The target is an R3H domain-containing protein.

Target sequence: MTDTDTTAPEATEAGTDTLTRLEQEGEIAADYLEGLLDIADLDGDIDMDVEADRAVVSVVSEGTSRDLQKLVGRDGEVLEALQELTRLAVHRETGDRSRLMLDIAGFRARKREELTELGEQAAKEAKRSGEPVKLRPMTPFERKVVHDAVKAAGLRSESEGEEPQRCVVVLP

Starting minibinder sequence: DSKYSIKFVLKKLPILYIKFKESMGKEGDDPDVMQKKFKKYLKENVDDKELLSLLLEILDEIDDDDDDY

The predicted pose of the binder on its target:
């Protein structure tokens, strides 16, 4: 029942109450992350925004961004864990589950750029060859970025296989 | 302030996770396996029983959200 998804960002039209809730999520997340940075003896600035009916929180550095890599980890695995803990901190204060997105040191932004380019190149190859192009296994987020890039290039794509081997196939 | 507020424990957990990941030689393990290994790491490396209990309770809270049980 996809039409009963009214508990997620129900106000996809971004009503005032929904925006206020998302801003509250961002503030709670920022307070949590500031405390985390303090305990970890790390410097960072926290930017908050609302995009696509989600709170978006970014930790950036004016100076020692190399130290923030500890919070990202290999392929963002620490970042993913921090996102879940930040969502839990929000959930405990608001009573509602959060779909907050967390980025640190631009990791997700850079990954999105890389995956967009990958999707564009796969689309060019599929057009050139007339054959499907199968990409390496990726996470659901990564596959979403690739699917969007392929769609923007005017082609279609599908996800194939089971996690963790699930991949995008770009169709000619 | 209280010795182990929930907010303090929630901030402590990611620090311990970073140390756990630094102690691991392997990468790319299944998330479920990694979480079980992390719980074992906490039991072996957190001496304070009160802190350990709160850390495990938070991890179980996350597990309950994903569990059919």

All structures here are computer-generated, and the binding effects are predicted from them rather than measured.

In the starting binder, our baseline, K7 on helix 1 forms a salt bridge with target E93. Nearby L10 packs against target L88 and A89 and makes a backbone hydrogen bond to Y32, while loop residue E27 has no steady contact. Does binding drop with K7->H + L10->Y + E27->I?

Prediction: Yes, it drops, and no reliable pose emerges. Losing the salt bridge or crowding the leucine's site with a ring could be responsible, but the mutations cannot be separated.

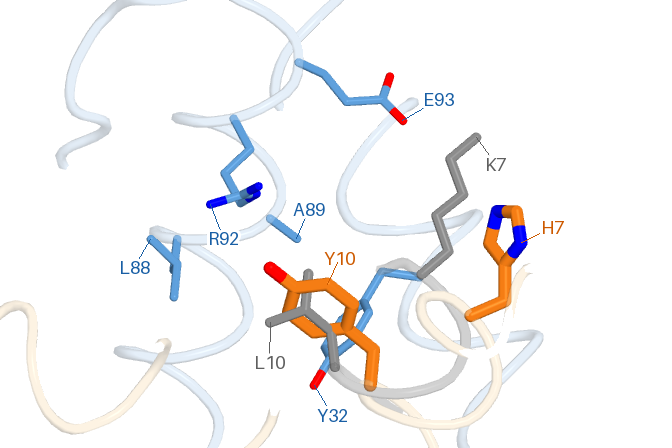
L10->Y and K7->H laid onto the earlier pose near target Y32, L88, A89 and E93, with old side chains gray, new ones orange and target residues blue. Throughout, dashed lines are the polar contacts of just the one model drawn; the text counts only contacts that most of the models share.

Binder P14, in helix 1, rests against target L36, L82 and L85. How does P14->K alter the interaction?

Prediction: The interaction is diminished, and the binder has no dependable placement. A long, charged side chain probably fits poorly among these leucines.

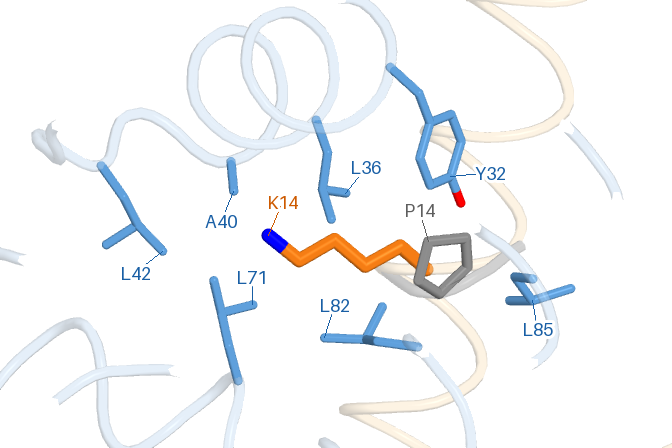
P14->K laid onto the earlier pose, near target L36, L82 and L85.

On helix 1, Y17 touches target V78 and A81, and I18 touches V78. In the binder's tail, D65 forms a salt bridge with target R97. Would Y17->F + I18->Y + D65->I improve on the baseline?

Prediction: No, it is roughly equal, so the baseline stays. F17 keeps the tyrosine's partners, Y18 extends to target K70 and L71, and I65 trades the salt bridge for packing on L88. Added packing may offset the lost charge pair.

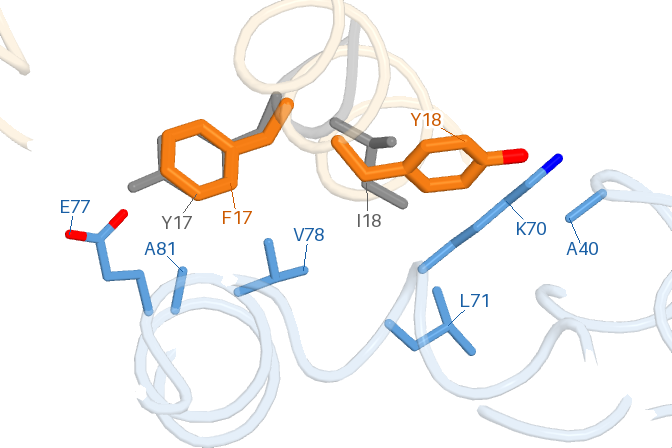
I18->Y and Y17->F beside target K70, L71, V78 and A81.

Binder I62, in helix 3, lies against target L85 and L88, while D66 in the tail has no steady partner. Is I62->L + D66->S tolerated without loss of affinity?

Prediction: Yes, and affinity even improves, making this the new baseline. L62 keeps both leucines and also reaches target E84, while S66 makes no steady contact. Leucine's shape may fit better, or removing a negative charge near the acidic E84 may help.

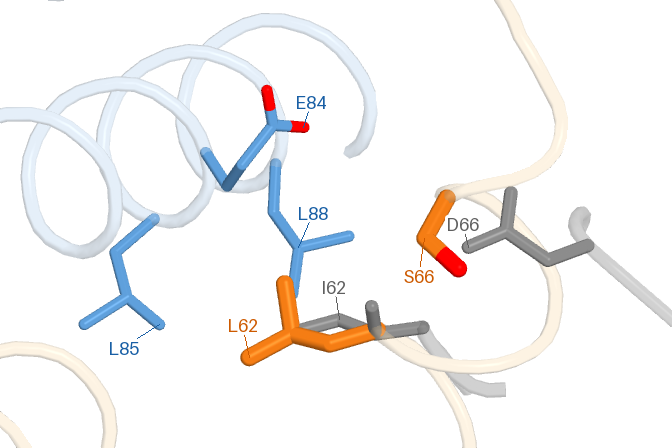
I62->L and D66->S with target E84, L85 and L88.

E22, on the binder's helix 1, forms a salt bridge with target K70. Which binds more tightly, the E22->I variant or the baseline?

Prediction: The baseline does, and the variant finds no convincing pose. Isoleucine cannot pair with lysine, which suggests that a negative charge is useful here.

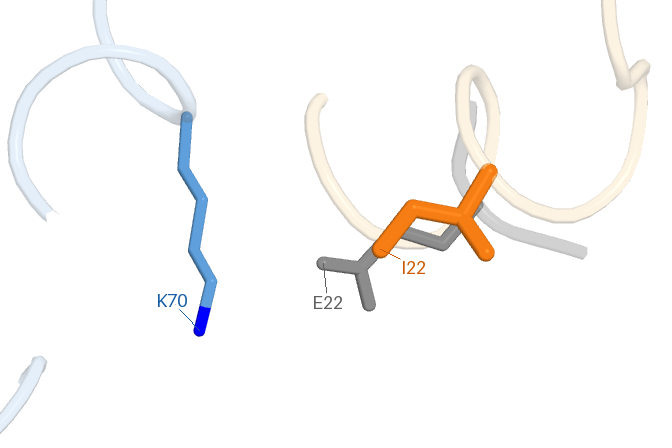
E22->I beside target K70.

Binder loop residue E27 only grazes target R74. After E27->L, how well does this binder bind?

Prediction: Probably less well than before. L27 has no steady target contact, so the contacts explain little. Perhaps a loose attraction to the arginine is lost, or the loop prefers a polar residue.

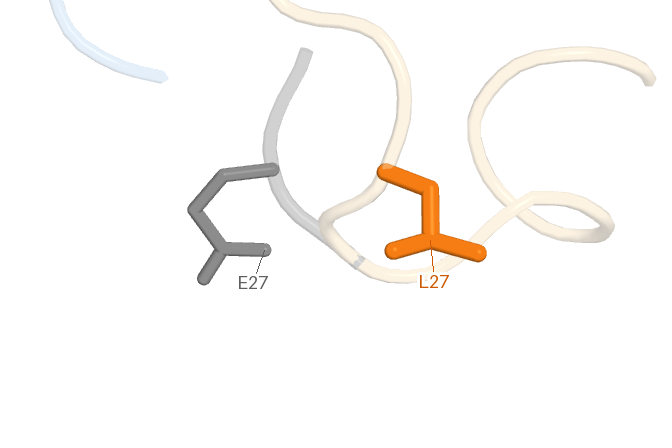
E27->L with the old binder laid onto the new pose and no target residue close enough to draw.

Return to D65 in the binder's tail, which packs against target R97 and forms a salt bridge with it. Does binding drop with D65->Y?

Prediction: No, it climbs, and this variant becomes the baseline. Y65 packs against target R87, H91 and R97, makes a backbone hydrogen bond with R97, and hydrogen-bonds to the backbone of S98. Binder L10 loses its contact with target L88. This single mutation earns the credit, likely because tyrosine offers both a broad ring for arginine and histidine to lie against and a polar tip.

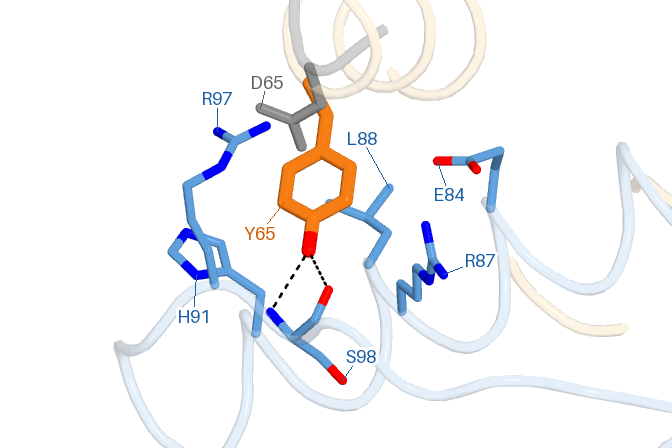
D65->Y among target R87, H91, R97 and S98.

On helix 1, I6 touches target R92, and K11 lies along target Y32, G35 and I39. On helix 3, L62 now contacts target E84 and L85. How does I6->W + K11->F + L62->R alter the interaction?

Prediction: The interaction is diminished. Yet each new side chain gains something on the target: W6 reaches E93, F11 reaches L36, and R62 forms a salt bridge with E84. Elsewhere, binder D29 pairs with target R74 and Y65 gains a backbone hydrogen bond with R87, but Y65 loses its hydrogen bonds to R97 and S98, and I18 leaves V78. The bulkier residues may shift the binder out of its better fit.

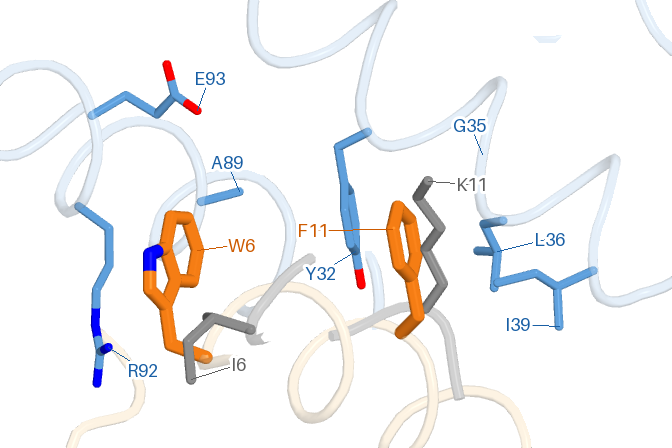
K11->F and I6->W near target Y32, L36, I39, R92 and E93.

In the baseline, Y17 packs against target V78 and A81, I18 against target K70 and V78, and tail residue S66 now hydrogen-bonds to target E84. Would Y17->S + I18->D + S66->K be an improvement?

Prediction: No, it is a large step backward, with no trustworthy pose. Small polar residues at 17 and 18 probably leave a hydrophobic patch poorly covered, whereas the aromatic pair tried earlier could still cover it. The share due to K66 is unknown.

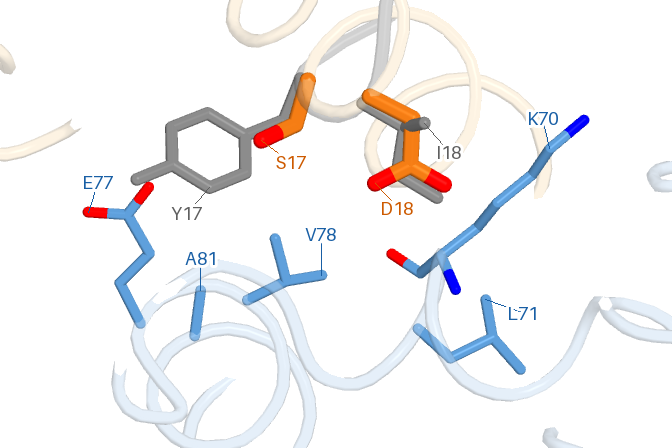
Y17->S and I18->D laid onto the earlier pose, near target K70, V78 and A81.

Binder E22 now only brushes target K70, while L62 sits against target E84 and L85. Is E22->K + L62->I tolerated without loss of affinity?

Prediction: No, much affinity is lost, and the pose becomes uncertain. K22 could repel target K70, which fits the earlier setback on removing this glutamate. Restoring I62 may also undo some of the earlier gain.

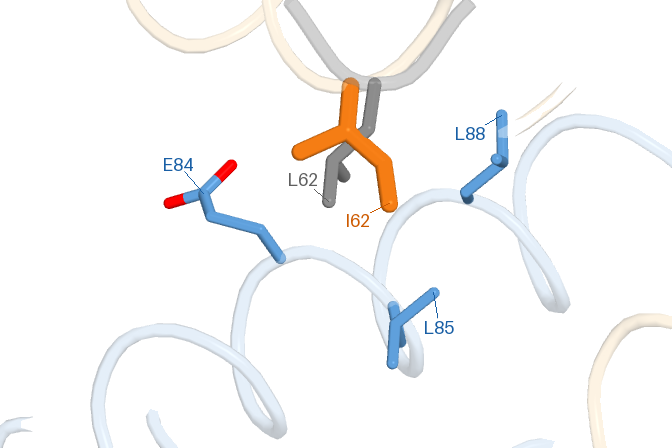
L62->I beside target E84, L85 and L88.

Binder K11 contacts target Y32, G35 and I39, and loop residue D30 has no steady partner. Which binds more tightly, K11->Q + D30->S or the baseline?

Prediction: Neither; they look equivalent, and the baseline stands. Q11 adds a hydrogen bond to the backbone of target Y32 and packing on L36, while S30 remains unengaged. Binder I15 loses target L36, and K7 switches its salt bridge from target E93 to D31. These exchanges may simply cancel.

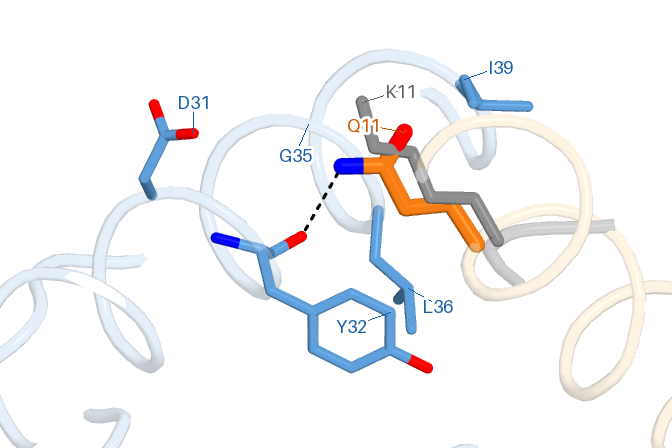
K11->Q with target D31, Y32, G35, L36 and I39.

Again K11 lies along target Y32, G35 and I39. P14 rests on target L36, L82 and L85, and I58 in helix 3 makes only glancing contact with target L88. After K11->Q + P14->G + I58->E, how well does this binder bind?

Prediction: Probably better than before, and all three mutations carry forward. Q11 again hydrogen-bonds to the backbone of target Y32, G14 just skims Y32 and the leucines, and E58 takes over from binder E61 in the salt bridge with target R92. Binder L10 regains target L88, I18 moves from V78 to L82, and K7 switches to D31.

Glycine may let helix 1 settle closer, consistent with a site too tight for lysine. Since Q11 brought no gain alongside S30, G14 and E58 are the likelier contributors, though neither is tested alone.

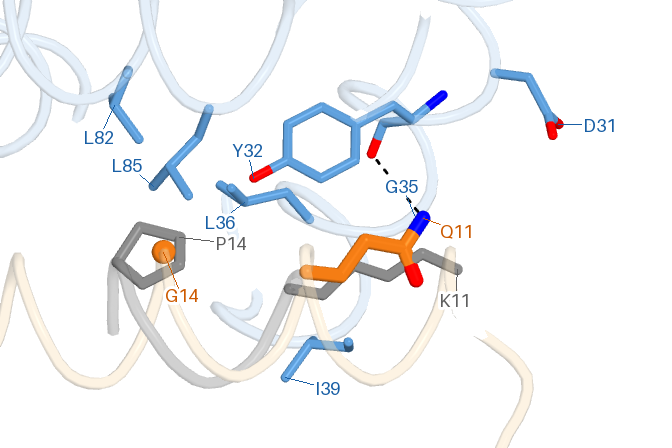
K11->Q and P14->G near target Y32, L36, L82 and L85.

In this new baseline, binder D30 still has no steady contact. Does binding drop with D30->S alone?

Prediction: No, it holds steady, and the mutation is not kept. S30 is just as detached, which probably explains the indifference. Binder E22 regains its salt bridge with target K70, and D67 moves away from the like charge of target E84, without a net benefit.

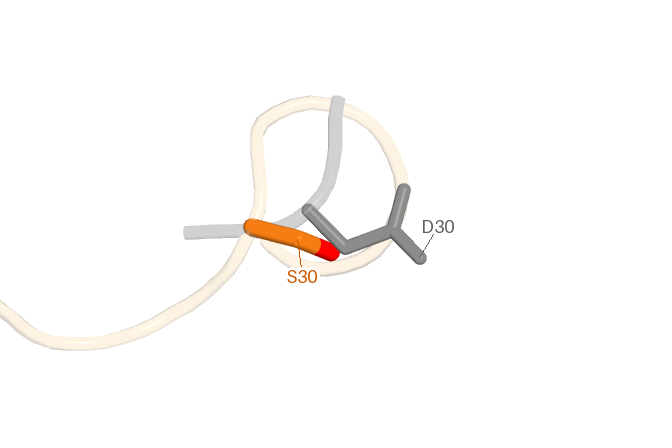
D30->S, with no target residue close enough to draw.

Neither D29 in the binder's loop nor D63 in helix 3 touches the target consistently. How does D29->F + D63->E alter the interaction?

Prediction: It is essentially unaltered, so the baseline remains. Neither replacement finds a steady partner, and even a large ring seems to add nothing without a surface to meet.

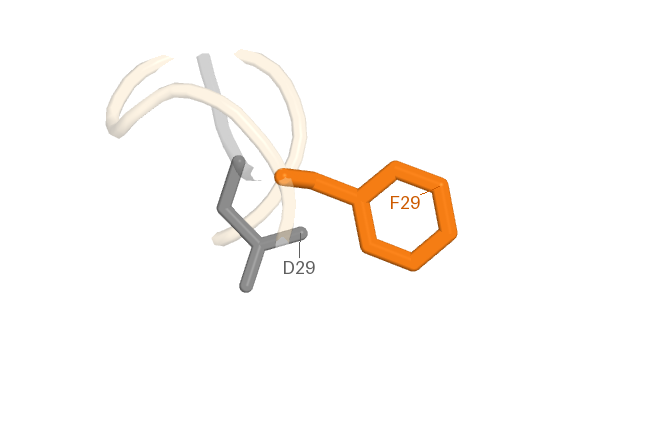
D29->F, with no target residue near enough to show.

Binder K7 now packs against target D31 and forms a salt bridge with it. Would K7->R improve on the baseline?

Prediction: No, it is roughly equal, and lysine stays. R7 pairs with target E93 instead, and binder D67 again moves away from target E84. One salt bridge appears to be about as good as the other.

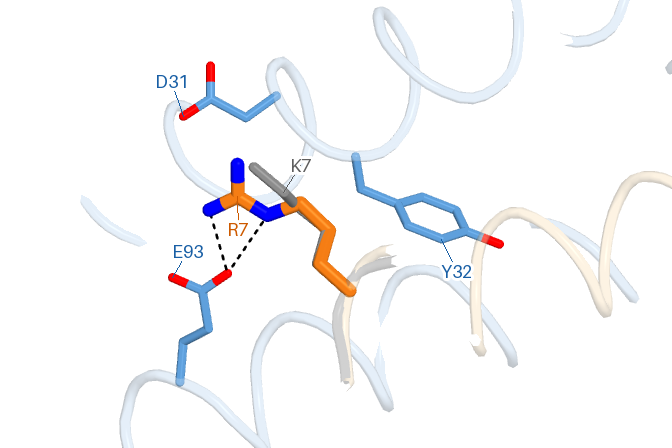
K7->R with target D31, Y32 and E93.

The best design overall carries K11->Q + P14->G + I58->E + I62->L + D65->Y + D66->S. It has a confidently modelled interface and is predicted to bind far better than the starting binder.

Final sequence: DSKYSIKFVLQKLGILYIKFKESMGKEGDDPDVMQKKFKKYLKENVDDKELLSLLLEELDELDDYSDDY

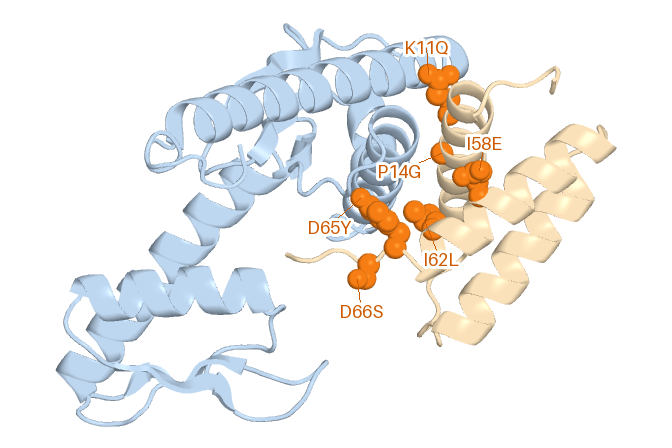
The whole final complex, with the target pale blue, the binder pale orange and side chains that differ from the start as orange spheres.

What, then, does this target want? The predictions favor a hydrophobic core in which binder L10, L13, I15, Y17, I18 and L62 cover the target surface around L36, A81, L82, L85 and L88. Position 14 does best small, and glutamine at 11 can reach the backbone of target Y32. The clearest single gain comes from tyrosine at 65, set among target R87, H91 and R97.

Around that core, the models favor complementary charges: lysine or arginine at 7 for target D31 or E93, K21 for target E77, glutamate at 22 near target K70, and probably glutamate at 58 for target R92. Positions 29, 30 and 63 seem indifferent to the mutations tried.

The predictions argue against lysine at 14 and against replacing the glutamates at 22 or 27 with hydrophobic residues. Less certainly, since these mutations came in groups, they also discourage small polar residues at 17 and 18 and extra bulk at 6, 10, 11 and 62.